How does a small helical protein grip a surface that is part grease and part exposed backbone? This site, on a putative metallopeptidase-like protein from Halomonas, sets helical leucines beside proline-rich loops, with a few polar side chains among them. Every verdict here on whether binding rises, falls or holds comes from computation rather than measurement, as does every structure.

The target's sequence is: MGSEREGFSGEGRPICHEAAARGVEVEEQQAALWQADRAAWARDQPVTARLASHLSLATVSGAHLPTATTDGRHLLFNAAWSAGLDTRTRRFLQAHLVWHCVAGHLHAPRDWERRRWHLACDHKVNALLLLLGIPLPDDAVLFPACIGQSLPAVYDWLGHFPGLESERSLDMAPITWTSHLSDDTLLRWWQEKAQEVAKRYLGTPYLSGHVAAFLVTRQ

Our starting minibinder, 63 residues long, is: MSPRDRIAQEALMRMAREYRRNGEPEPLSNLGEYAEAYRRNAPSIAERLGEAFFDELFEEIRR

Each candidate is made from the best design so far, which we call the parent.

We begin with Glu24Asp and Asn41Phe. The binder's Glu24 lies in a loop with no lasting target contact, while Asn41, in helix 2, touches the target's Gly133 and hydrogen-bonds to the backbone of Leu130 and Leu136. For this binder, the pair is predicted to help binding greatly, and it becomes the parent. Phe41 gives up the Leu130 bond, keeps the main-chain bond to Leu136, and spreads across Gly133, Ile134 and Pro135. A ring covering that loop is a plausible explanation, although the two substitutions arrive together.

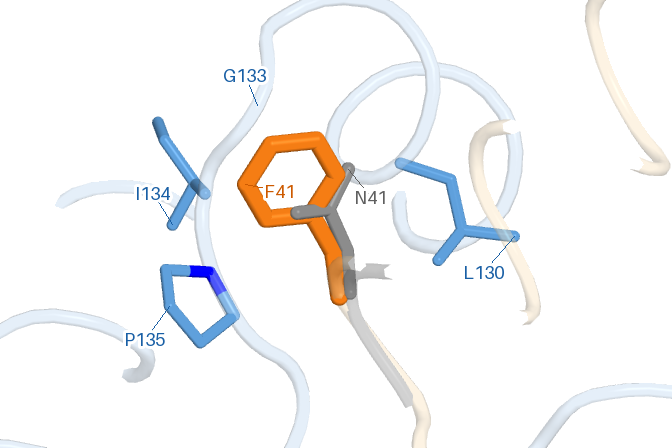
Asn41Phe, with the old side chain gray, the new one orange, and the target's Leu130, Gly133, Ile134 and Pro135 blue. These views use one predicted model apiece and draw its polar contacts as dashes; the discussion ignores those that don't recur across predictions.

Next come Asn30Leu and Phe41Ala, both in helix 2. Asn30 hydrogen-bonds to the target's His210, and Phe41 covers the loop we just met. The predicted consequence is greatly weakened binding, so the parent stays. Leu30 still rests against His210, but Ala41 only grazes the target, suggesting that a methyl group is too small to replace the ring.

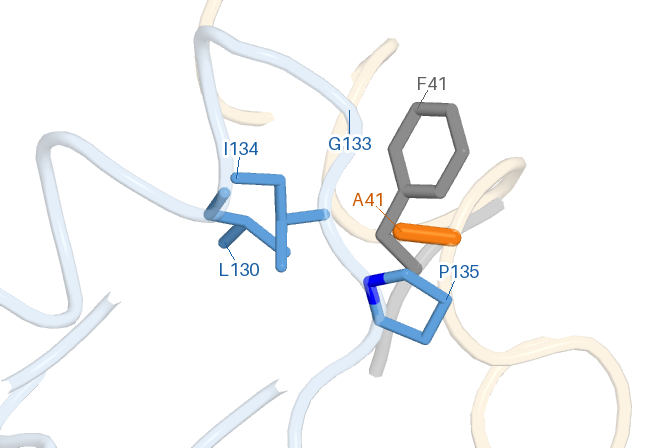
Phe41Ala beside the target's Leu130, Gly133, Ile134 and Pro135.

Now take Tyr38Arg and Ala42Gly. Tyr38, in helix 2, lies against the target's Leu130, Leu142, Pro144 and Ile147; Ala42, in the following loop, brushes Leu130 and Leu136. Here the substitutions sharply lower predicted binding, and we discard them. No reliable bound arrangement emerges. Putting a charge among nonpolar side chains is probably costly, and glycine may loosen the loop.

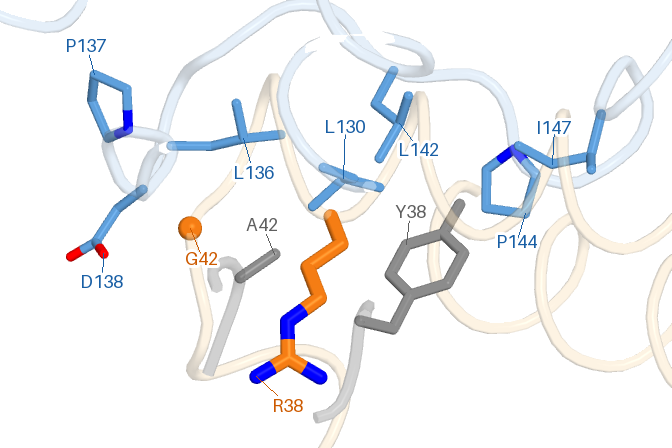
Tyr38Arg and Ala42Gly, laid onto the parent's pose, near the target's Leu130, Leu136, Leu142 and Pro144.

Glu33Ile, Tyr34Arg and Ala37Glu alter the middle of helix 2. Glu33 touches the target's Leu131 and hydrogen-bonds to Ser208; Tyr34 meets Ala127, Leu131, Ile147 and His210; Ala37 rests on Leu130. Against the parent, this candidate is computed to be far weaker, and is dropped. Its placement is uncertain. Two new charges facing a leucine patch may be responsible, though we cannot single out either.

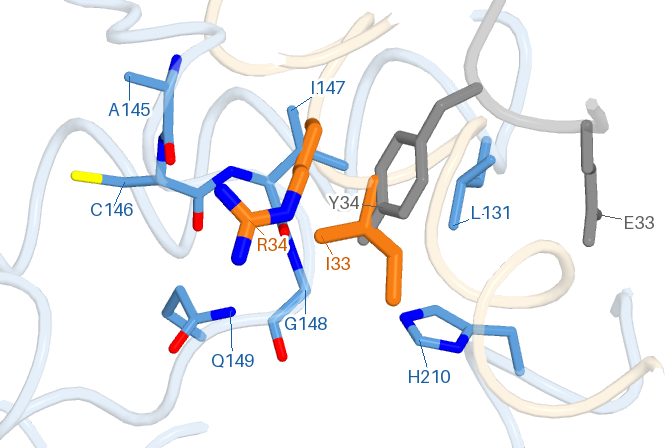
Tyr34Arg and Glu33Ile, laid onto the parent's pose, near the target's Leu131, Ile147 and His210.

Consider Met15Gln, Glu33Tyr and Ser44Gly, one in each helix. Met15 touches the target's Ala145, Glu33 bonds to Ser208, and Ser44 bonds to Asp138. With these installed, we expect a far inferior binder, and keep the parent. Gln15 finds the backbone of Ala145 and Tyr33 lies against Leu131 and His210, but the hydrogen bonds to Ser208 and Asp138 vanish. Those losses may outweigh the gains, and glycine may also destabilize helix 3.

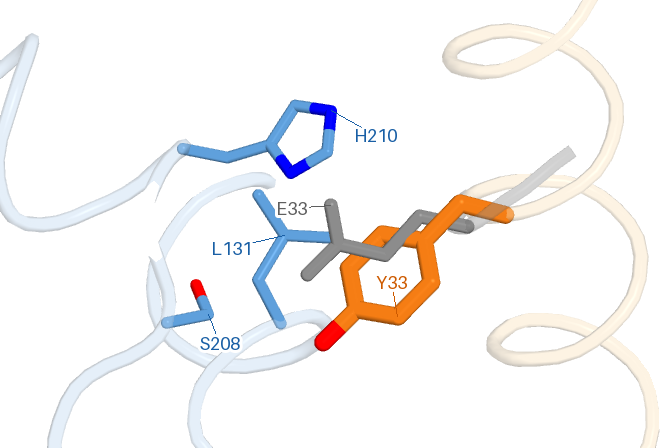
Glu33Tyr beside the target's Leu131, Ser208 and His210.

In helix 1 we have Arg4Tyr and Ala11Trp. Arg4 forms a salt bridge with the target's Glu167 and bonds to the backbone of Leu142, while Ala11 sits against Ala145. For this binder, the pair is predicted to hinder binding severely, and neither is kept. The model offers no convincing complex. Tryptophan may be too large for alanine's space, and tyrosine cannot form the salt bridge.

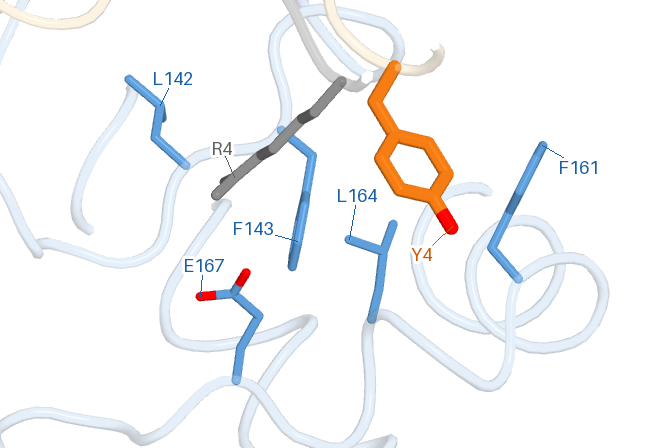
Arg4Tyr near the target's Leu142, Phe161, Leu164 and Glu167.

What about Phe41Val alone, replacing the ring that lies over the target's Gly133 to Pro135? The computed consequence is much weaker binding, so phenylalanine stays. The candidate cannot be placed with confidence. Being hydrophobic is apparently insufficient here: valine is short, lacks a flat face, and branches close to the backbone, which helices tend to dislike.

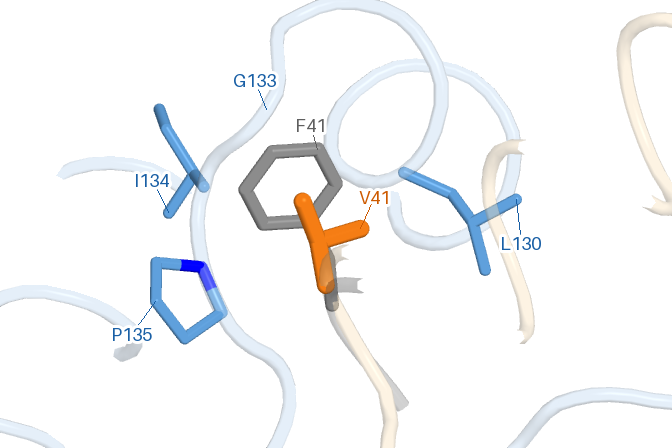
Phe41Val beside the target's Leu130, Gly133, Ile134 and Pro135.

Pro3Glu now accompanies Asn30Leu. Pro3, at the start of helix 1, has no persistent target contact, and Asn30 bonds to the target's His210. Here the pair raises predicted binding, giving a new parent. Glu3 only skims the target's Pro162. Leu30 leans on His210 and bonds to it through its own backbone, while the binder's Ser29 gains a hydrogen bond to the same histidine. A better hold on His210 may explain the gain. It also suggests that Phe41Ala caused the earlier loss when paired with Asn30Leu.

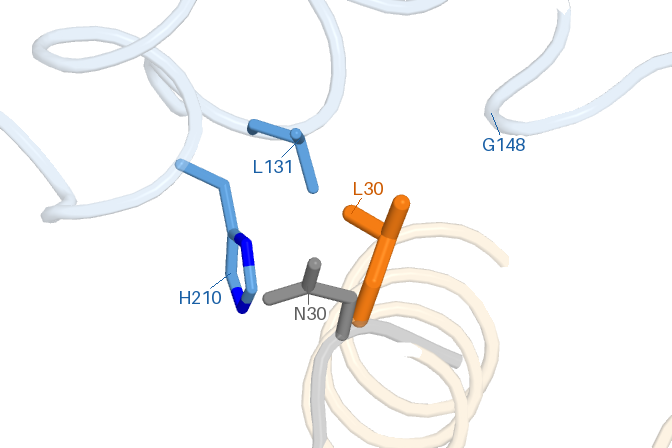
Asn30Leu near the target's Leu131, Gly148 and His210.

Another candidate combines Glu26Ser, Tyr38Asn and Phe41Asn along helix 2. Glu26 touches the target's His210, Tyr38 meets Leu142 and Pro144, and Phe41 covers Gly133 and Pro135. Compared with the parent, it is predicted to be far weaker, and we set it aside. There is no dependable pose to inspect, but trading two rings for small amides presumably removes much nonpolar contact.

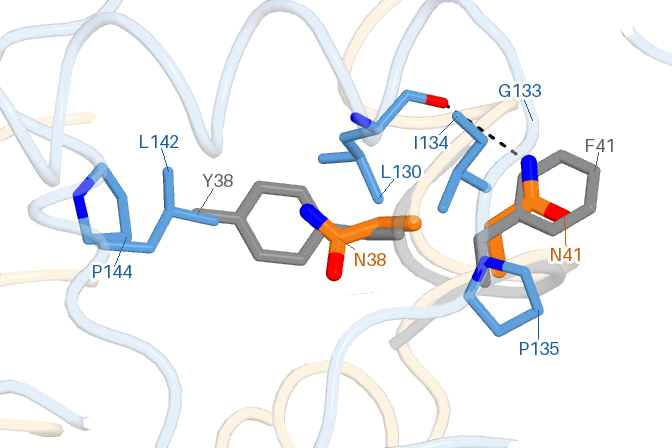
Phe41Asn and Tyr38Asn near the target's Gly133, Pro135, Leu142 and Pro144.

Ser29Asp changes only the helix 2 serine that hydrogen-bonds to the target's His210. With it installed, the design is expected to prove a superior binder, and becomes the parent. Asp29 keeps the same partner, so the contacts alone do not explain the gain. A carboxylate may accept histidine's hydrogen bond more strongly, especially if the ring is protonated.

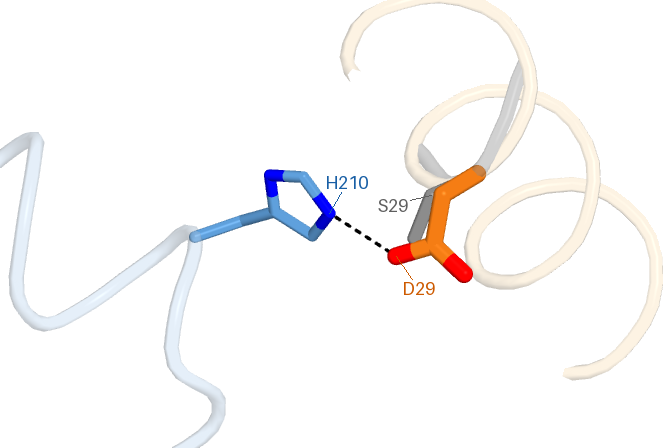
Ser29Asp beside the target's His210.

Close by are Leu30Thr and Glu33Tyr. Leu30 rests on the target's His210, while Glu33 reaches Leu131 and Ser208. For this binder, the pair is modelled as hindering binding badly, and the parent stands. No trustworthy arrangement appears. Both candidates carrying Tyr33 have fared poorly, hinting that the glutamate matters, although threonine also offers less nonpolar surface than leucine.

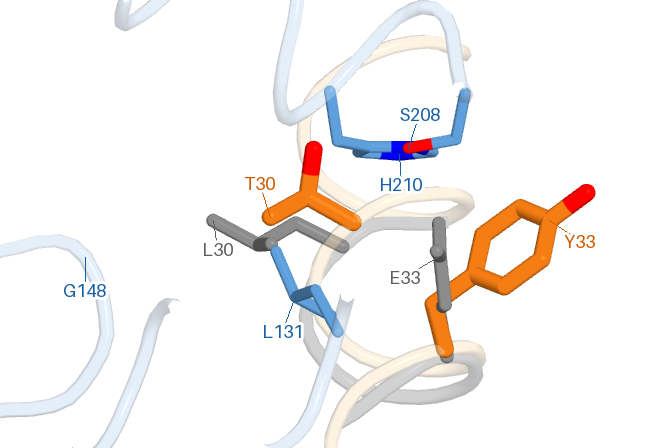
Glu33Tyr and Leu30Thr near the target's Leu131, Ser208 and His210.

Then we have Glu26Val and Ala37Val, where Glu26 touches the target's His210 and Ala37 touches Leu130. The predicted consequence is a steep fall in binding, so neither carries forward. The pose is unresolved, leaving no contacts to explain it. Two branched valines might strain helix 2, or the acid near His210 might be missed.

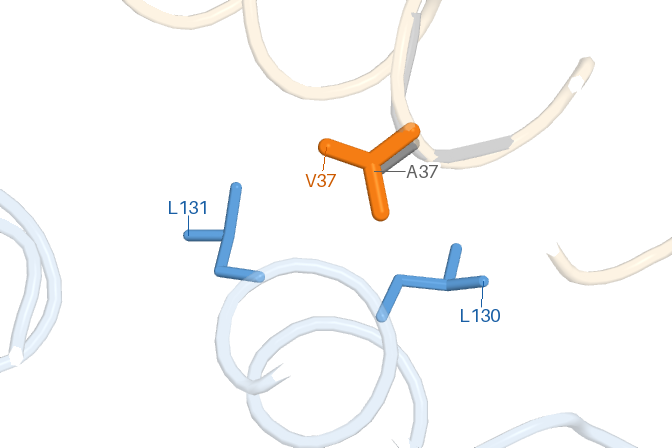
Ala37Val beside the target's Leu130 and Leu131.

Arg4Leu, Tyr38Leu and Ser44His span all three helices. Arg4 engages the target's Leu142, Phe161 and Glu167; Tyr38 meets Leu142 and Pro144; Ser44 bonds to Asp138. Here the trio raises predicted binding and becomes the parent. Leu4 nestles against Phe161 and Leu164, and Leu38 settles on Leu130. His44 keeps a bond to Asp138, touches Leu136, and adds hydrogen bonds to the backbone of Pro137 and Asp138. Any of these could contribute, and in this company both the salt bridge and the tyrosine ring appear dispensable.

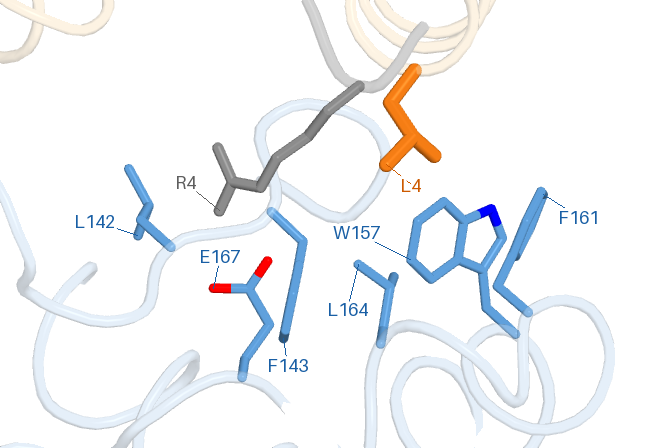
Arg4Leu near the target's Leu142, Trp157, Phe161, Leu164 and Glu167.

Take Leu30Arg with Phe41His. Leu30 lies on the target's His210, and Phe41 on Gly133 and Pro135. Against the parent, predicted binding is about equivalent, and the parent stays. Arg30 still touches His210, while His41 keeps Gly133 and the main-chain bond to Leu136. Histidine's flat ring may supply what alanine, valine and asparagine lack.

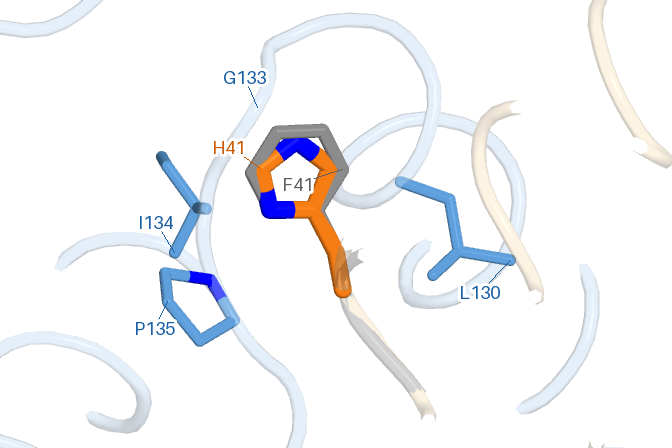
Phe41His beside the target's Leu130, Gly133, Ile134 and Pro135.

Ala37Val returns alone, at the alanine facing the target's Leu130. With it installed, we expect a roughly equivalent binder, so alanine is retained. Val37 touches the same leucine. This shifts suspicion for the earlier loss toward Glu26Val, or the two valines together, though the parent has changed in between.

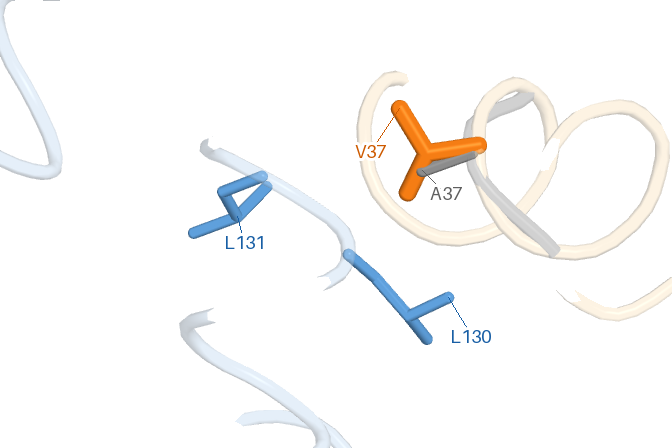
Ala37Val with the target's Leu130 and Leu131.

The best design therefore carries Pro3Glu, Arg4Leu, Glu24Asp, Ser29Asp, Asn30Leu, Tyr38Leu, Asn41Phe and Ser44His. It is predicted to bind far better than the start, with a confidently modelled interface.

Its sequence is: MSELDRIAQEALMRMAREYRRNGDPEPLDLLGEYAEALRRFAPHIAERLGEAFFDELFEEIRR

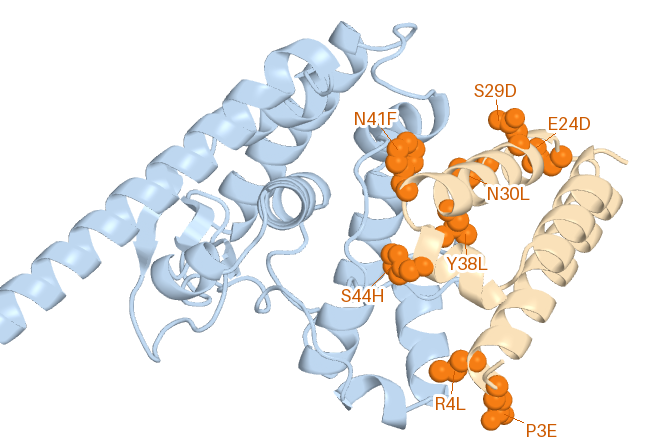
The final complex, with the target pale blue, the binder pale orange, and side chains that differ from the start as orange spheres.

So what does this target want? The predictions favor a flat ring at binder position 41, phenylalanine or perhaps histidine, over the target's Gly133 loop. They favor uncharged, largely nonpolar side chains at 34, 37 and 38, facing the target's Leu130 and Leu131. Around the target's His210 and Ser208, they favor aspartate at 29, leucine or perhaps arginine at 30, and probably the original glutamates at 26 and 33. On evidence from combined substitutions, they also favor leucine at 4 against the target's Phe161 and Leu164, a small residue at 11, and histidine at 44 bonding to the Asp138 loop. They discourage shrinking position 41 and, less certainly, putting charges on the leucine patch or glycine at 42 and 44.